# Side-chain swaps in a nanobody against a Plesiomonas NUDIX hydrolase

The starting design is a 121-residue nanobody, modelled against a NUDIX hydrolase from Plesiomonas with both its CDR loops and its framework in contact.

Target: MTHIPSLSSLHSRFNLTLPATHPTMPWRGGAQAAVLIPLVNRPEPTLLLTQRALHLRHHPGQIAFPGGRAEAQDRSPICTALREAQEETGLPPANAEIWGCLPTLSTVSGYQVTPVVALIEPPFTLSADHNEVAGIFEIPLAVLMNPHHYQALRFWRKHKLHTVYAISVQKKFIWGATAAIMRNLMLQIA

Starting nanobody: QVQLQESGGGLVQAGGSLRLSCAASGRTLIILIMGWFRQAPGKEREFVAAISWIIDSTNYADSVKGRFTISRDNAKNTVYLQMNSLKPEDTAVYYCAAIVITEDLESKLYWGQGTQVTVSS

Co-folded model of the target and the binder:
């Protein structure tokens, strides 16, 4: 059984570790994206994630944090993350207390993805957008906090050594950017 | 352009065994992980087992540990699932899955068409 400090202690640890860099330019859309990293305040804290619908042609069944591309009305990565989470899952922004950001990730297509960490206060009611999402699920934070759950998969391509992280939890398999973000959160609050 | 071809499904009595195979084909394949998922009628597709193509690592769902064994033949780009001590609750369509690195360095999940496994009591 993995010991997990209280959410108050985890919040303090999050703030004491080197802060994530924030964009130096105005948040305007285009090649910018954000995801919400929702820490749910339950007696055993959890992390909320989505699974892409299995009937979709691209990336069916892939596990991801709620999120998407910045749009013209978004004033910050926080706005993008909260808007996308509400659209995909029905999570009300009022239930979210923003802690801050993790380091940005660059996608191969040139997008900069800002992970926005938030404490989510129950009660809330979720409603999946079934056009895009097969399901919404929560994993125990304790699973994320065990470093032995992450596998580092290294490969050579284009003269560089690349790493893709993977983790299995319950009945799900998570890899790529989602697993990397999970690992970065673990490191931030460890 | 990755294609996954499953084989080895069928009907078997409880307590019996089956061996599933899945061959991956495509240009410039860099496979990171191959594995198996299953879906019973009216249920969500669930993870069964996965094997790393790069490191010596396997993962199993709790419901199949000790009964199923995943293995690989890197030369044939083929993953196998040896299913022993089969139970009626193992009845499902079994899907091969592969995480492959594209030429753009993006990791993508590919699915096979599925093969039916039916376990009679």
């Amino acid at each position: 059984m993995t010991h997990i400090p209280s959410l108050s202690s985890l919040h303090s640890r999050f703030n004491l570790t080197l802060p994530a860099t924030h964009p130096t330019m105005p948040w305007r859309g285009g090649a910018q994206a954000a995801v919400l990293i929702p820490l749910v305040n339950r007696p055993e804290p959890t992390l909320l994630l989505t699974q892409r619908a299995l009937h979709l042609r691209h990336h069916p069944g892939q596990i991801a944090f709620p999120g998407g591309r910045a749009e013209a009305q978004d004033r910050s990565p926080i706005c993008t993350a909260l808007r996308e989470a509400q659209e995909e899952t029905g999570l009300p922004p009022a239930n979210a207390e923003i802690w801050g950001c993790l380091p940005t990730l660059s996608t191969v297509s040139g997008y900069q993805v800002t992970p926005v960490v938030a404490l989510i206060e129950p009660p809330f009611t979720l409603s999946a957008d079934h056009n895009e999402v097969a399901g919404i699920f929560e994993i125990p934070l304790a699973v994320l906090m065990n470093p032995h759950h992450y596998q580092a998969l290294r490969f050579w391509r284009k003269h560089k050594l690349h790493t893709v992280y993977a983790i299995s939890v319950q009945k799900k398999f998570i890899w790529g950017a989602t697993a990397a973000i999970m690992r970065n959160l673990m490191l931030q609050i460890a | 352009q990755v294609q996954l071809q499953e084989s080895g499904g069928g009907l078997v009595q409880a307590g019996g065994s089956l061996r599933l195979s899945c061959a991956a084909s495509g240009r410039t394949l860099i496979i990171l992980i191959m594995g198996w998922f299953r879906q019973a009628p009216g249920k969500e597709r669930e993870f069964v087992a996965a094997i790393s193509w790069i490191i010596d690592s396997t993962n199993y769902a709790d419901s199949v540990k000790g009964r199923f064994t995943i293995s690989r033949d890197n030369a044939k780009n083929t993953v196998y699932l040896q299913m022993n001590s089969l139970k009626p609750e193992d009845t499902a369509v079994y899907y091969c899955a592969a995480i492959v690195i594209t030429e753009d360095l993006e990791s993508k999940l590919y699915w096979g068409q599925g093969t039916q496994v039916t376990v009679s009591s």

Numbering is sequential, and residues belong to the nanobody unless assigned to the target. Leu32, Ile33, Phe47 and Ile99 cover a hydrophobic patch formed by target Leu153, Phe155, Val164, Phe173 and Trp175. Beside it, framework Glu44 and Glu46 form salt bridges with target Lys172 and Lys171.

Every structure and outcome here is computed, and no affinity has been measured. Each trial modifies the parent, the best design so far.

## p.Ser52Glu, p.Thr102Ile and p.Asp104Asn

Ser52 in CDR2 grazes target Leu153, while Thr102 and Asp104 in CDR3 brush target Arg157 and Val108. With all three swapped, predicted binding is far lower. No reliable pose emerges, and no single swap can be blamed.

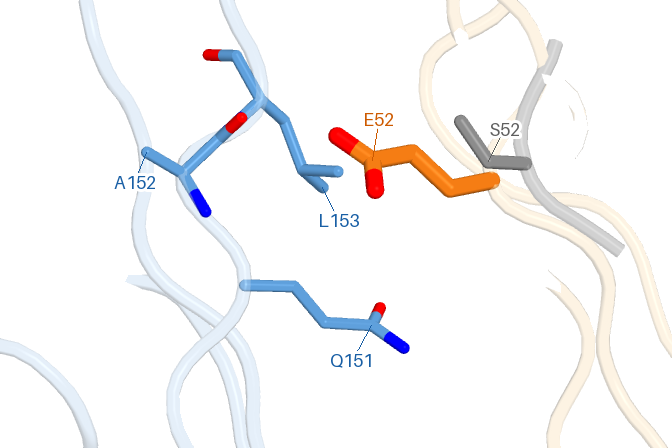
p.Ser52Glu near target Gln151, Ala152 and Leu153, with the old side chain gray, the new one orange and target residues blue. Only one of the repeated predictions is pictured each time, with dashes for its possible hydrogen bonds; the description keeps to bonds found in a majority of the models.

## p.Ser57Arg

Ser57 in CDR2 hydrogen-bonds to target Gln151. Given arginine, the nanobody is predicted to bind more readily, and this becomes the parent. Arg57 lies against target Gln151 and hydrogen-bonds to the backbone of target His148, His149 and Tyr150. Its long, positive side chain probably suits the carbonyls at this helix end.

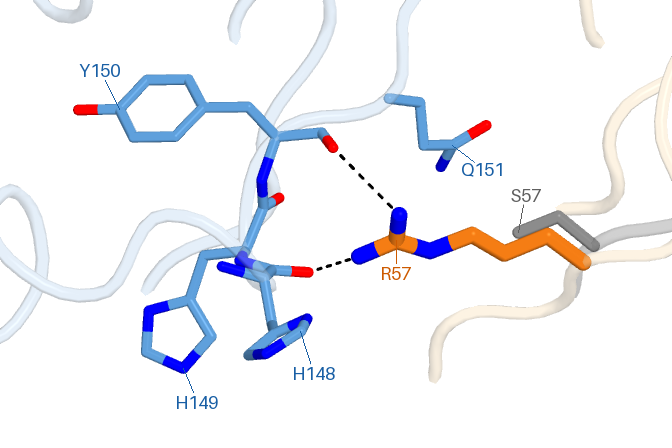
p.Ser57Arg with target His148, His149, Tyr150 and Gln151.

## p.Ile54Arg

Ile54 in CDR2 lightly touches target Leu153 and Arg154. The computed call for arginine is weaker binding than the parent's. Arg54 only skims target Arg154 and Phe155. Hydrogen bonds appear elsewhere, but Ala50 leaves target Phe173 and Arg57 loses target His149, which may outweigh them.

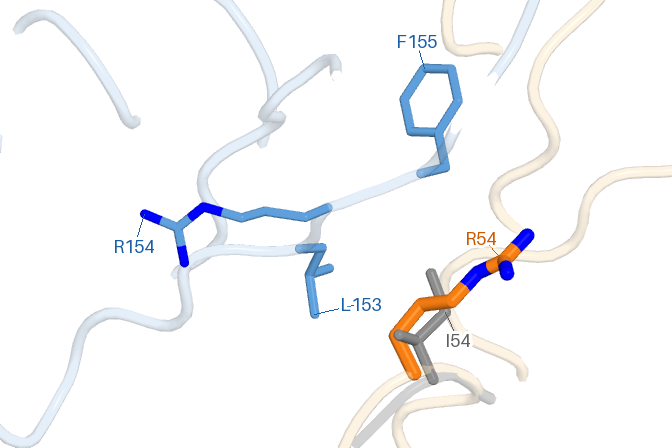
p.Ile54Arg beside target Leu153, Arg154 and Phe155.

## p.Ile33Leu

Ile33 in CDR1 rests on target Leu153 and Phe173. With leucine, the modelled nanobody appears to bind less tightly. Those contacts remain, but Ile55, Arg57 and Asn59 lose theirs with target Leu153, His149 and Ser168, respectively. The altered branching may nudge CDR2.

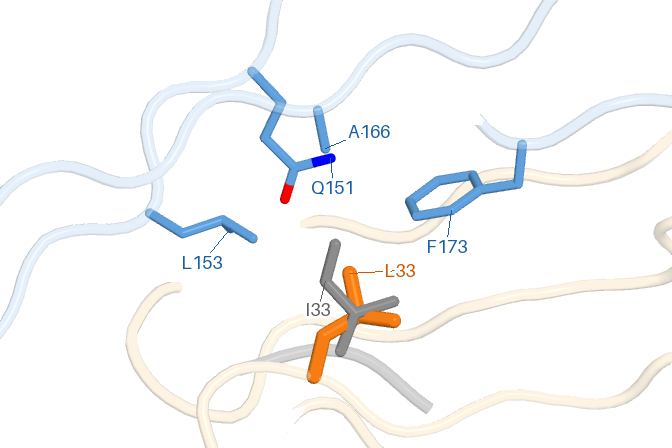
p.Ile33Leu among target Gln151, Leu153, Ala166 and Phe173.

## p.Leu109Phe

Leu109 in CDR3 sits against target Trp175. For phenylalanine, predicted binding is lower. The ring keeps that contact, but Glu106 loses its hydrogen bond to target His59, perhaps because the rigid bulk shifts the loop.

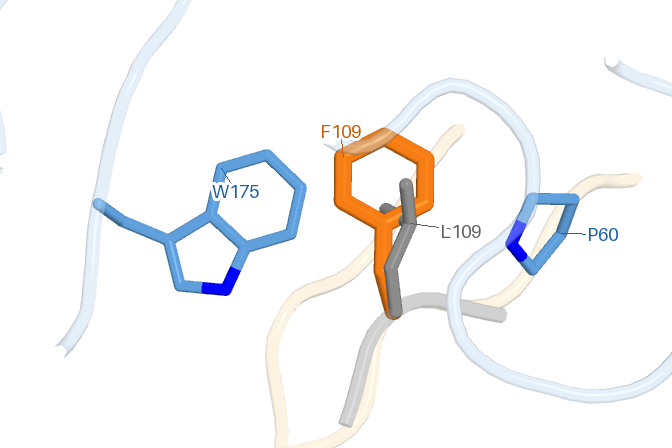
p.Leu109Phe with target Pro60 and Trp175.

## p.Ile55His

Ile55 in CDR2 leans on target Gln151 and Leu153. Carrying histidine, the nanobody is expected to bind less readily. His55 hydrogen-bonds to the backbone of target Ala152, apparently a poor trade for the lost packing and Arg57's bond to target His149.

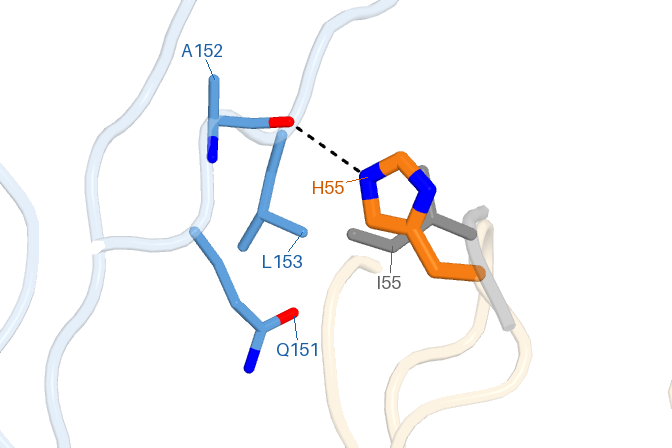
p.Ile55His beside target Gln151, Ala152 and Leu153.

## p.Glu106Gly

Glu106 in CDR3 hydrogen-bonds to target His59 and presses against both it and target Val108. With glycine, predicted binding is greatly weakened. Only a faint touch on target Val108 survives. Removing the side chain probably costs an anchor and loosens the loop.

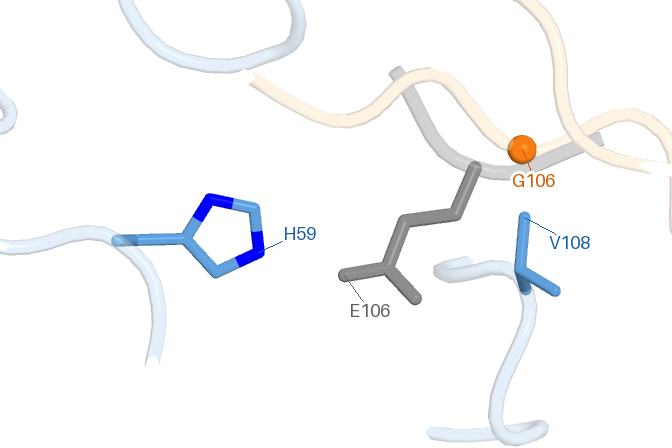
p.Glu106Gly with target His59 and Val108.

## p.Ala50Val, p.Ile99Pro and p.Asp104Glu

Ala50 in CDR2 contacts target Phe173, Ile99 in CDR3 covers target Phe173 and Trp175, and Asp104 grazes target Val108. With these swaps, the nanobody is predicted to bind much less tightly. It has no dependable pose. Proline could distort the base of CDR3, though its effect is not isolated.

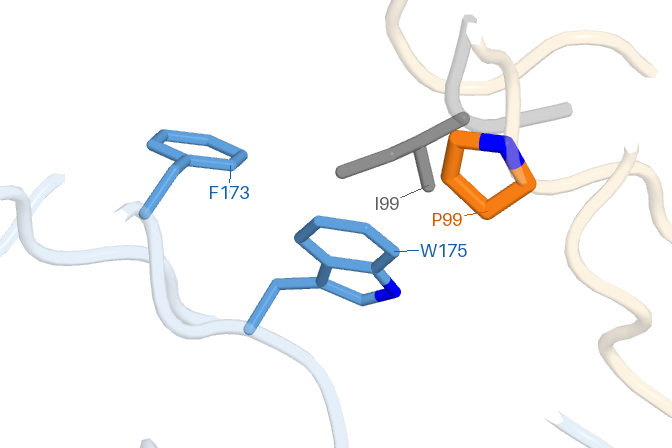
p.Ile99Pro with target Phe173 and Trp175.

## p.Leu109Met

The parent still has Leu109 against target Trp175. For methionine, computed binding is far higher, and the swap is carried forward. Met109 keeps the contact, and Ser107 now also packs against that tryptophan. A flexible, unbranched chain may fit the indole better than leucine or phenylalanine does.

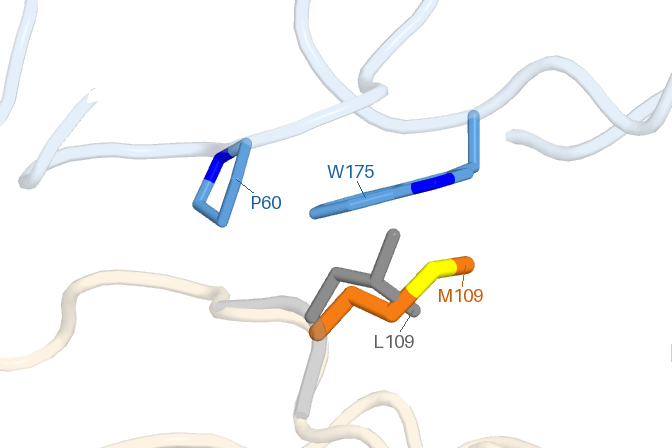
p.Leu109Met with target Pro60 and Trp175.

## p.Ile33Leu, p.Ile54Arg and p.Leu105Gly

Ile33 rests on target Leu153 and Phe173, Ile54 skims target Leu153 and Arg154, and Leu105 in CDR3 lies against target Arg157 and Lys158. With all three swapped, the nanobody is predicted to bind more readily, making this the parent.

Leu33 keeps its partners, while Arg54 and Gly105 hardly touch the target. Glu103 gains a backbone hydrogen bond to target Arg157 and Met109 reaches target Phe173, although CDR2 sheds some contacts. The first two swaps each hurt alone in an earlier parent, so context seems to matter. Glycine may let CDR3 resettle, but it is never tested alone.

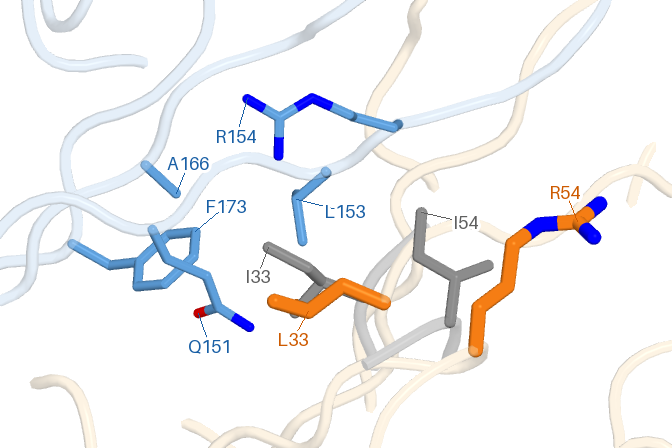
p.Ile33Leu and p.Ile54Arg with target Gln151, Leu153, Arg154, Ala166 and Phe173.

## p.Arg57Ser, p.Ile101Met and p.Gly105Glu

Arg57 bonds to the backbone of target His148 and Tyr150, Ile101 in CDR3 contacts target Phe155, and Gly105 brushes target Val108 and Arg157. The computed call is weaker binding. Ser57 bonds to target Gln151 instead, Met101 keeps its partner, and Glu105 makes only glancing contacts. Losing arginine's reach is a plausible cause, though not an isolated one.

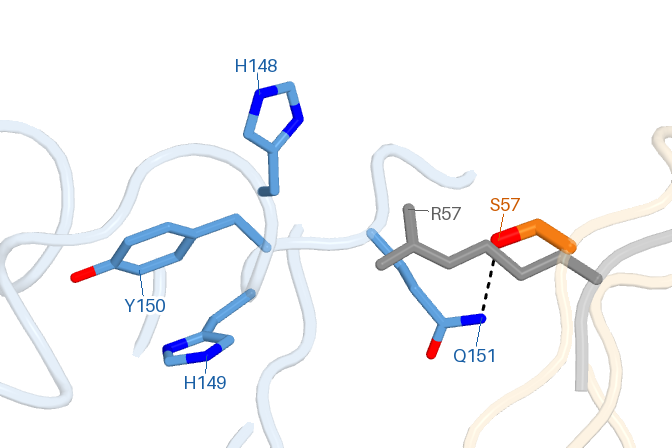
p.Arg57Ser with target His148, His149, Tyr150 and Gln151.

## p.Asp104Ser

Asp104 just grazes target Val108 and Arg157. With serine, the modelled nanobody appears to bind about as tightly, so the parent stays. Ser104 makes a backbone hydrogen bond to target Arg157, without evident benefit.

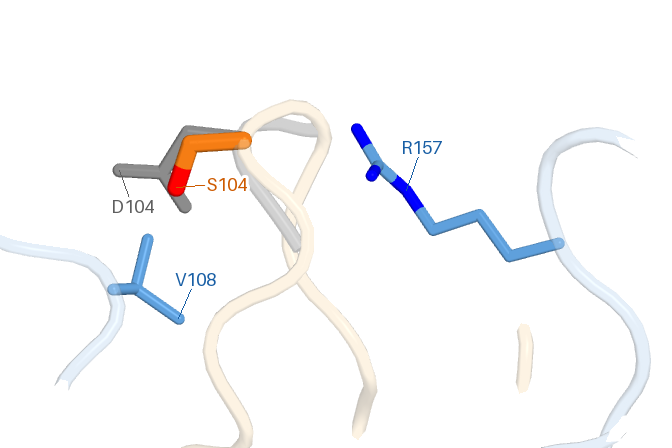
p.Asp104Ser near target Val108 and Arg157.

## p.Ser107Pro

Ser107 in CDR3 now lightly touches target His59, Val164 and Trp175. For proline, predicted binding is roughly steady, and the swap is not kept. The ring nestles against target Val164 and Trp175, but Arg57 loses its bond to target Tyr150, so the effects may cancel.

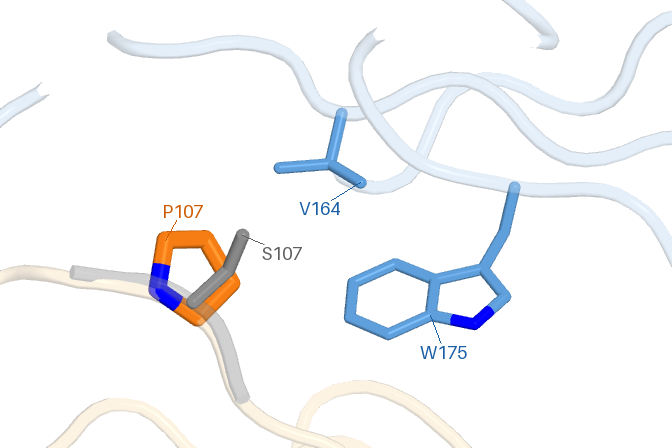
p.Ser107Pro with target Val164 and Trp175.

## p.Leu32Trp

Leu32 in CDR1 fits against target Leu153, Phe155 and Val164. Given tryptophan, the nanobody is expected to bind far less readily. Trp32 trades target Phe155 for Tyr165 and Ala166, while Leu33 loses target Leu153 and Met109 loses target Phe173. The large ring probably crowds the patch.

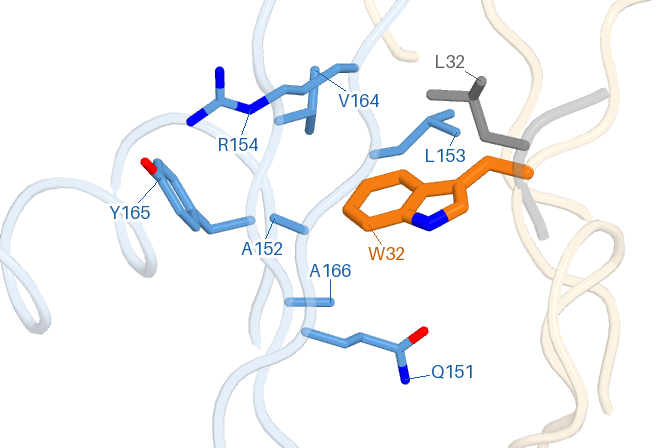
p.Leu32Trp among target Gln151 to Arg154 and Val164 to Ala166.

## p.Ile99Tyr, p.Thr102Lys and p.Asp104Tyr

Ile99 covers target Phe173 and Trp175. Thr102 and Asp104 skim target Arg157, and Asp104 also target Val108. Predicted binding is sharply weakened, and no trustworthy pose is found. Tyrosine may be too bulky at position 99, but the other swaps could contribute.

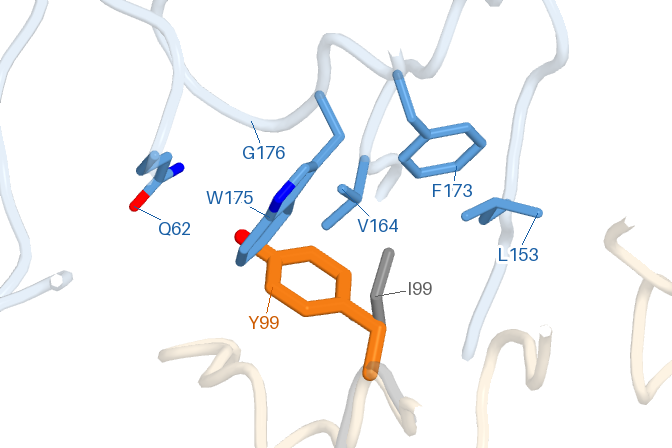
p.Ile99Tyr laid onto the earlier design's pose, with target Gln62, Leu153, Val164, Phe173, Trp175 and Gly176.

## p.Arg57Asp

Arg57 lies along target Gln151 and bonds to the backbone of target His148 and Tyr150. With aspartate, the nanobody is predicted to bind much less tightly. The pose changes, leaving Asp57 barely in reach of target Arg154. A short, negative side chain presumably cannot donate hydrogen bonds to the carbonyls that arginine reaches.

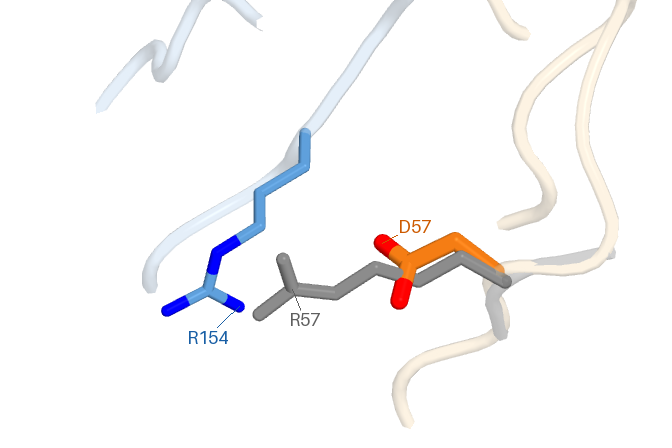
p.Arg57Asp near target Arg154, with the old binder laid onto the new pose.

## p.Asp104Gln

Asp104 still only brushes target Val108 and Arg157. For glutamine, computed binding is about level, and the parent stays. Like serine, it bonds to target Arg157 through the backbone, suggesting that this side chain matters little.

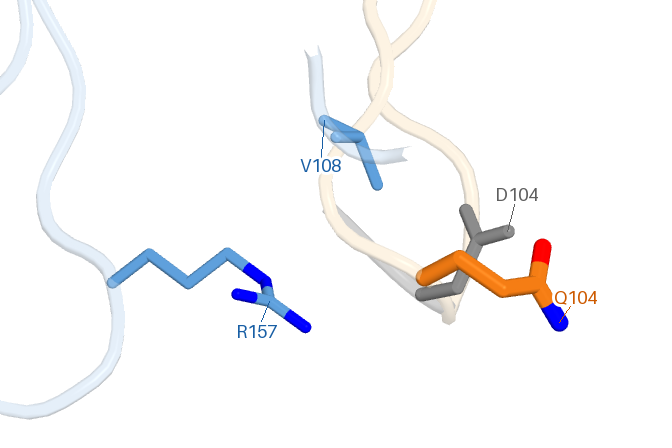
p.Asp104Gln near target Val108 and Arg157.

## The final design

The best design carries p.Ile33Leu, p.Ile54Arg, p.Ser57Arg, p.Leu105Gly and p.Leu109Met. It is predicted to bind far better than the starting nanobody, with a confidently modelled interface.

Final nanobody: QVQLQESGGGLVQAGGSLRLSCAASGRTLIILLMGWFRQAPGKEREFVAAISWRIDRTNYADSVKGRFTISRDNAKNTVYLQMNSLKPEDTAVYYCAAIVITEDGESKMYWGQGTQVTVSS

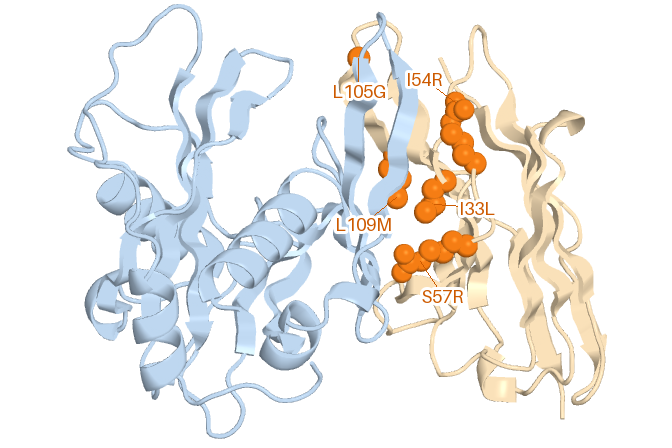
The final complex, with the target pale blue, the binder pale orange and side chains that differ from the start as orange spheres.

## What this target wants

The predictions favor medium-sized hydrophobic side chains over target Leu153, Phe155, Val164, Phe173 and Trp175. Leu32, Leu33, Ile99, Ile101 and especially Met109 supply them, supported by framework Phe37 and Phe47.

Around that patch, they favor a long hydrogen-bond donor, Arg57, for the backbone of target His148 and Tyr150. Glu44 and Glu46 retain their salt bridges to target Lys172 and Lys171, though neither is varied. Glu106 looks worth keeping, while position 104 tolerates serine or glutamine.

The predictions disfavor tryptophan at 32, phenylalanine at 109, histidine at 55, aspartate at 57 and glycine at 106. Replacing Ile99 also looks risky, although it is only tried alongside other swaps.